Tuning a nanobody against Yersinia pestis chorismate mutase

The starting design is a nanobody that lies across the helices of the secreted chorismate mutase from Yersinia pestis. The structures here, like every effect on binding, are computed rather than measured.

Target sequence: QQCGQTAPLINERLSYMKDVAGYKAENHLPIEDRIQEEKVINSAMAQAESLGLNGESIKPLMVAQINAAKAIQYRYRADWLSQPEPGWQPKPLDDVRANIGELSTKILEQIAEELKTCKPAEMGDKAHFINTIRQHNLTSADVEAIFSTFNQVKLK

Starting nanobody: QLQLVESGGGLVQAGGSLRLSCTASGSTYDMGWFRQGPGKEREFVAVILRKDGSTWYVDSVKGRFTISRDNAKNTLYLQMNSLKSEDTAVYYCAASEGPFFEEAYWGKGTRVTVSS

Modelled complex:
């Protein structure tokens, strides 16, 4: 309905990665799980197809988002080695998972809508993505990868 | 904890068919099949979405394999037709409790051998 809203949604999803890192730290879980990531990617490709997107074209964007999410988590885990936060606790895991799931769906829906109804200039340029997607422990290089792969997404 | 049990694997000649099943111990979200051939890494085969039943396949099986599910029985199926020797693999069922972040659950696998 509104153009240029994909970057804000991606930023919101990434805002939960501190909570995810905290959960994994408390439970001694690895940040990376290649097989789980492959499942997530292929489920997103299936969802993209159902929304009228070319499923293969969404894969690079999913990889870029997963890599950004892992980078935030690794950087928090590194930070906590020398600068623990004993008074901080992650949000409840069920709430975190529900929000991440909802946002993941909204991102695909927004991309499909924008490709159908927005001019390319209205969907946001690199500067828009870099200025909108901002999280502690996220770099401009991570966001540039998201932007470049966002540009690869196509309708069926 | 969610448990997944595959069945239906076996030895079949090229051009033949097999139907794999995977029964889950409880309700699931998206479900899928992966496979691991001799000397290869585990690879994606097919997925079916809980929300609307949409499916996605790796190109090498498109038109030959059909994924389906029976939510009342918590069972996932893979109908494999026109089997080729390169389909030889251990086939794994996968399921999750959510669309993207949830930890996946895996079965022990069922072996499919396609002879020429």
């Amino acid at each position: 309905q509104q153009c240029g809203q994909t970057a804000p949604l991606i930023n919101e999803r990434l805002s939960y990665m501190k909570d995810v890192a905290g959960y994994k730290a408390e439970n001694h879980l690895p940040i990376e799980d290649r097989i789980q990531e492959e499942k997530v990617i292929n489920s997103a490709m299936a969802q993209a197809e159902s929304l009228g997107l070319n499923g293969e074209s969404i894969k690079p964007l999913m990889v870029a988002q997963i890599n950004a999410a892992k980078a935030i988590q690794y950087r928090y885990r590194a930070d906590w080695l020398s600068q623990p936060e004993p008074g901080w606790q992650p949000k409840p895991l069920d709430d975190v998972r529900a929000n991440i799931g909802e946002l993941s769906t909204k991102i695909l829906e927004q991309i499909a809508e924008e490709l159908k109804t927005c001019k390319p200039a209205e969907m946001g340029d690199k500067a828009h993505f870099i200025n909108t997607i901002r999280q502690h422990n996220l770099t401009s290089a991570d966001v540039e990868a998201i932007f470049s792969t966002f540009n690869q997404v196509k309708l069926k | 904890q969610l448990q997944l049990v595959e069945s239906g694997g076996g030895l079949v000649q090229a051009g033949g068919s097999l139907r794999l099943s995977c029964t889950a111990s409880g309700s699931t979200y998206d479900m899928g099949w992966f496979r691991q051939g001799p000397g290869k890494e585990r690879e994606f085969v097919a997925v079916i979405l809980r929300k609307d039943g949409s499916t996605w396949y790796v190109d090498s099986v498109k038109g030959r394999f059909t994924i389906s599910r029976d939510n009342a029985k918590n069972t996932l199926y893979l109908q494999m037709n026109s089997l080729k020797s390169e389909d030889t693999a251990v086939y794994y069922c996968a399921a999750s409790e959510g669309p993207f972040f949830e930890e996946a659950y895996w079965g022990k696998g069922t072996r499919v051998t396609v002879s020429s």

Numbering runs sequentially along each chain and follows no antibody scheme. The nanobody's F34, F44, L49 and W56 rest along the target from E38 to E56, while its long third loop reaches a second helix, placing P99 against target G101 and F100 between target A44, Q47 and S104. Binder K51 forms a salt bridge with target E109. Each round mutates the template, meaning the best design so far.

In round 1, P to Q at position 99 is predicted to be strongly favorable for binding. Proline rests against target G101 but has no polar side chain to offer. Glutamine keeps that contact and adds a hydrogen bond to target T105, about a turn farther along the helix, which probably explains the gain. Q99 joins the template.

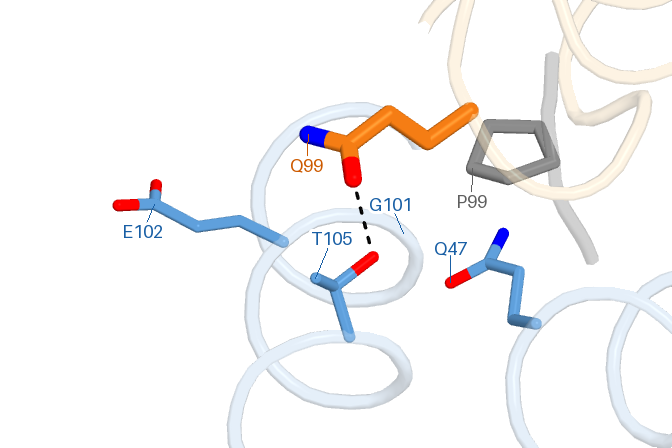
P to Q at position 99, with the old side chain in gray, the new one in orange, and target Q47, G101, E102 and T105 in blue. In every panel, a dashed line is a polar contact in that particular model; only those that persist from model to model count as bonds in the text.

Round 2 tries W to Y at position 56, and my guess from the modelling is that it greatly weakens binding. In the template, tryptophan hydrogen bonds to target N42 and spreads over M45, A46, E49, G55 and E56. With tyrosine, the nanobody cannot be placed reliably, so I can only infer that the smaller ring covers this broad patch poorly. W56 stays.

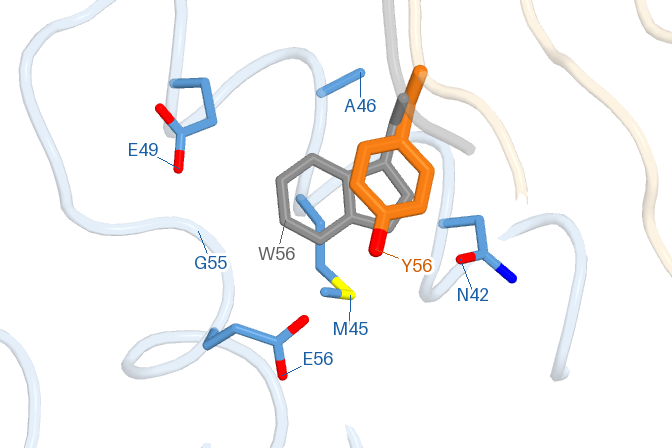
W to Y at position 56, with target N42, M45, A46, E49, G55 and E56.

Round 3 pairs Q to T at position 99 with F to Q at position 100. What the pair produces is roughly unaltered predicted binding. T99 gives up the bond to target T105 for a backbone hydrogen bond with Q36 and contact with I100. Q100 only grazes the target where phenylalanine fits closely. New contacts elsewhere, including binder L49 with target S43, may compensate. Neither mutation is kept.

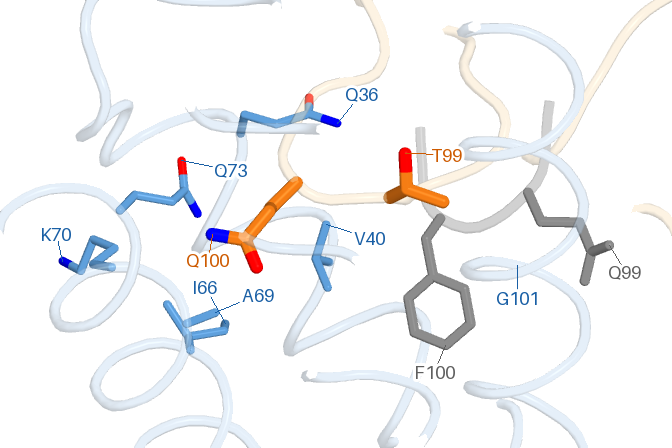
Q to T at position 99 and F to Q at position 100, with the old binder overlaid on the new pose near target Q36, V40, I66 and G101.

In round 4, F to Q at position 101 is computed to be unfavorable for binding. The backbone hydrogen bond to target Q36 survives, but the side chain leaves target K39 for R97, and binder Q99 loses its hold on target G101 and T105. An aromatic ring lying against lysine's long side chain may help position the whole loop. The template keeps F101.

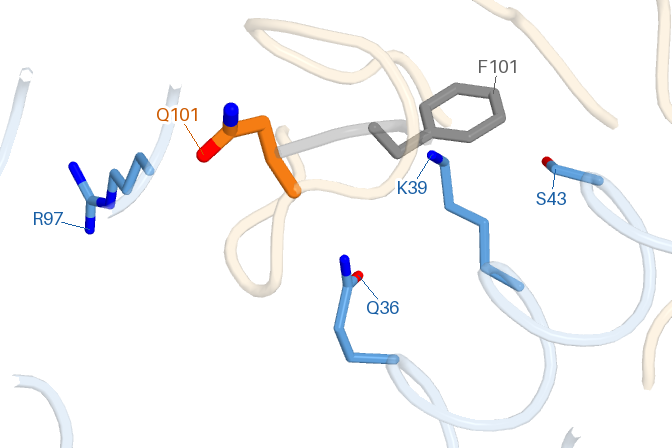
F to Q at position 101, with target Q36, K39, S43 and R97.

Round 5 changes V to Y at position 47, which I expect to weaken binding severely. Valine only brushes target N42 and A46, and the tyrosine variant has no dependable docked arrangement. A likely reading is that the gap beside this helix has too little room for a large ring, so light contact need not mean spare space. V47 remains.

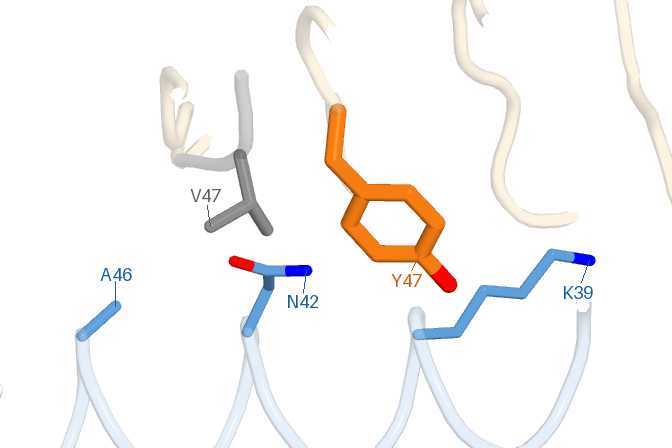
V to Y at position 47, with target K39, N42 and A46.

Round 6 combines F to S at position 100 with F to Y at position 101, and what they produce in the model is slightly weaker binding. The nanobody shifts on the target. S100 loses the ring's packing and takes over the backbone bond to target Q36, while Y101 moves from target K39 to E37 and I66. The new seating may recover part of what is lost, but the template stands.

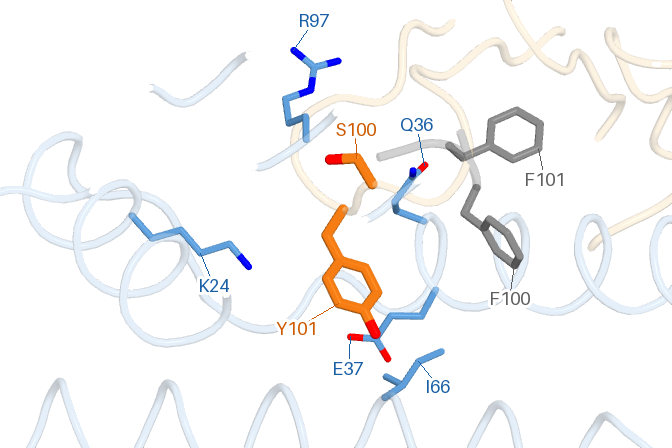
F to S at position 100 and F to Y at position 101, with the old binder overlaid on the new pose near target Q36, E37, I66 and R97.

In round 7, K to Y at position 51 is predicted to be about neutral for binding. The salt bridge to target E109 disappears, and tyrosine finds no lasting partner. Perhaps the bridge is worth little, as is common where water competes for the charges, or perhaps fresh packing by binder F34, V47 and L49 offsets it. K51 is retained.

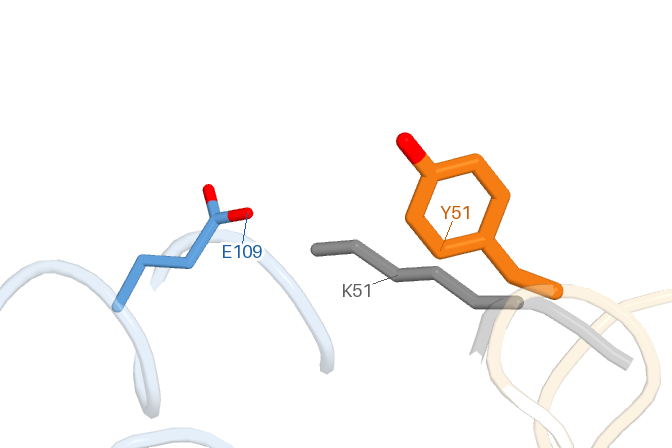
K to Y at position 51, with target E109.

For round 8, my guess from the prediction is that F to L at position 100 weakens binding. The template's phenylalanine spans two target helices, touching V40, S43, A44 and Q47 on one and S104, T105 and L108 on the other. Leucine holds only S43, Q47 and S104. Although hydrophobic, it seems to lack the reach for this groove, and it is dropped.

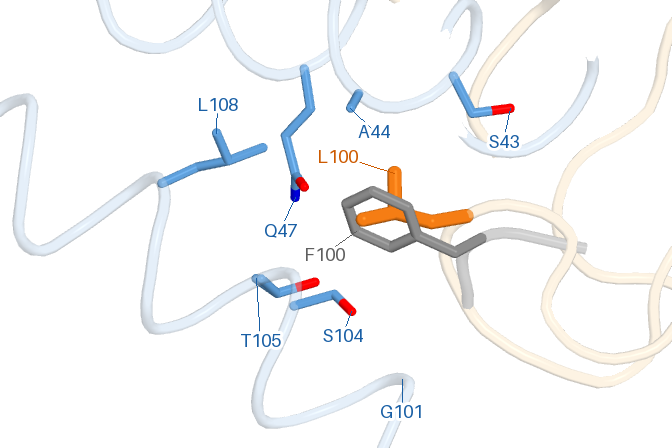
F to L at position 100, with target S43, A44, Q47, S104, T105 and L108.

What F to M at position 100 produces in round 9 is slightly tighter predicted binding. Methionine lets go of target V40 and T105 but keeps S43, Q47 and S104, along with the A44 and L108 that leucine misses. Its flexible, unbranched chain may settle between the helices more comfortably than a rigid ring. M100 enters the template.

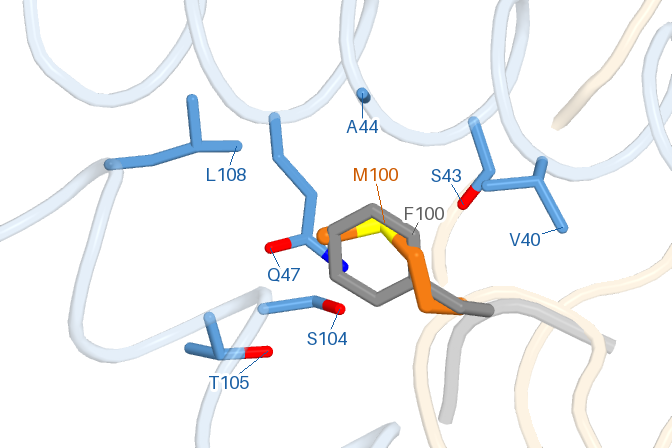
F to M at position 100, with target V40, S43, A44, Q47, S104, T105 and L108.

In round 10, M to S at position 100 is modelled as highly unfavorable for binding. Serine loses all of methionine's packing and merely skims target G101, while binder F44 loses its contact with target E38. A small polar side chain presumably leaves the groove empty. The milder result for serine in round 6 comes with a second mutation, a shifted pose and an earlier template. M100 stays.

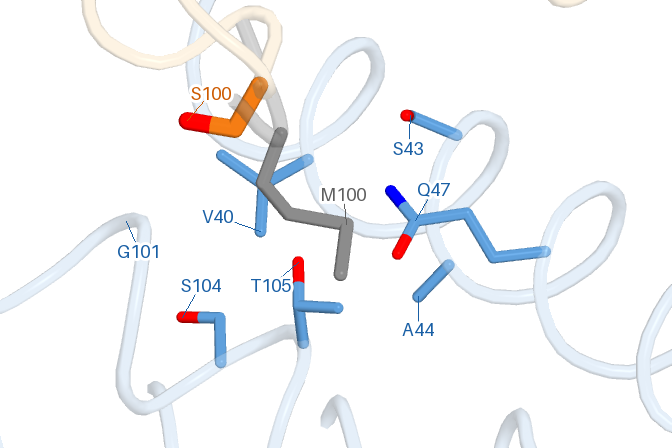
M to S at position 100, with target S43, A44, Q47, G101 and S104.

Round 11 tries M to V at position 100, and my expectation is that it weakens binding. Valine makes only glancing contact with target V40 and G101, and the bridge from binder K51 to target E109 is lost. As with leucine, a branched hydrophobic side chain appears too short to fill the space. The template is unchanged.

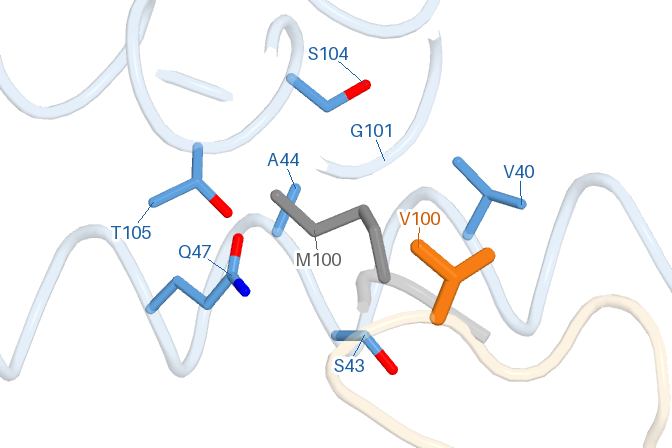
M to V at position 100, with target V40, S43, A44, Q47, G101 and S104.

Round 12 makes two mutations, M to H at position 100 and F to Q at position 101. Together they produce weaker computed binding. Histidine leaves the groove for target R97, and glutamine rests on target V40 without F101's contacts to Q36, K39 and S43. Either change could be responsible, though Q101 is also unfavorable alone in round 4. Both are set aside.

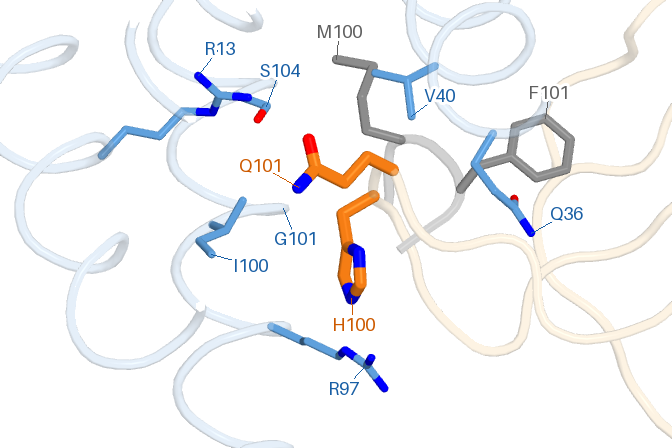
M to H at position 100 and F to Q at position 101, with target Q36, V40, R97, G101 and S104.

In round 13, R to G at position 50 together with G to Y at position 98 is predicted to be favorable for binding. Position 50 has no stable contact with the target before or after. G98 has none either, but tyrosine hydrogen bonds to target D94 and lies against R97 and A98, a patch well suited to a ring with a polar tip. That is the more visible explanation, although neither mutation is tested alone. Both go into the template.

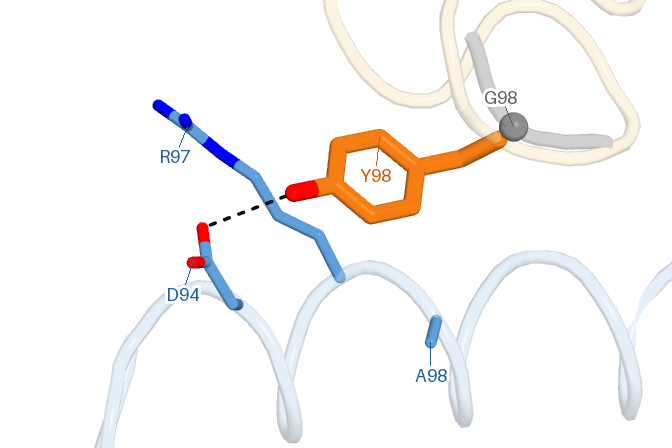
G to Y at position 98, with target D94, R97 and A98.

For round 14, my guess from the model is that E to D at position 103 strengthens binding slightly. Both acids sit against target R97 and form a salt bridge with it, so the contacts do not explain the small gain. D103 is carried forward.

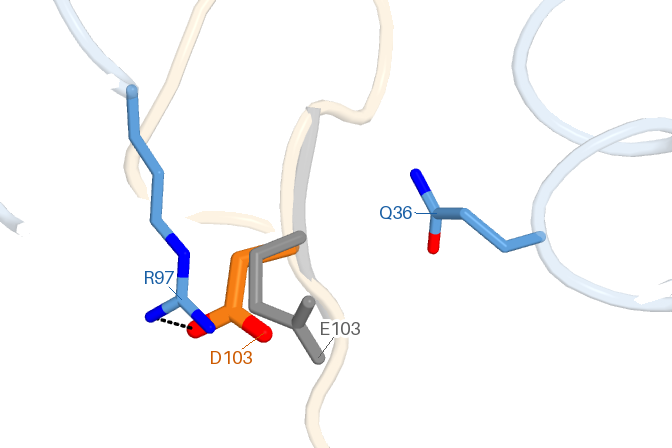
E to D at position 103, with target Q36 and R97.

What T to M at position 55 produces in round 15 is essentially unaltered predicted binding. Threonine and methionine each make only faint contact with target A46, so the extra length apparently finds nothing more to hold. T55 stays.

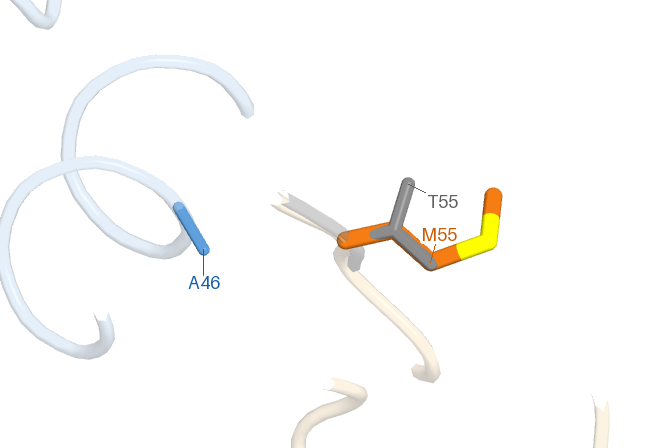
T to M at position 55, with target A46.

The best design overall is the template from round 14, which differs from the start by G50, Y98, Q99, M100 and D103. It is predicted to bind far better than the starting nanobody, and its interface is modelled with confidence.

Final nanobody: QLQLVESGGGLVQAGGSLRLSCTASGSTYDMGWFRQGPGKEREFVAVILGKDGSTWYVDSVKGRFTISRDNAKNTLYLQMNSLKSEDTAVYYCAASEYQMFEDAYWGKGTRVTVSS

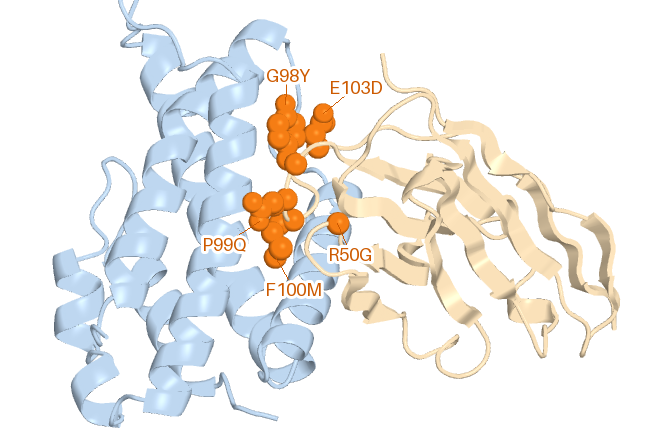
The final complex, with the target in pale blue, the nanobody in pale orange and the side chains that differ from the start as orange spheres.

For this target, the predictions favor a binder that engages both helices. Position 100 does best with a long or large hydrophobic side chain that reaches target A44 and L108, with methionine slightly ahead of phenylalanine, although the L108 contact is absent from the final model. Beside it, the predictions favor glutamine at 99 to hydrogen bond with target T105, and phenylalanine at 101 to lie against target K39. Tyrosine at 98, tested only alongside glycine at 50, extends the interface to target D94, and an acid at 103 pairs with target R97. Outside that loop, they favor a broad tryptophan at 56 and a compact valine at 47, while positions 51 and 55 tolerate the substitutions tried.

The changes to avoid, on these predictions, are tyrosine at 47 or 56, glutamine at 101, and short or branched replacements at 100 that leave the groove between the helices underfilled.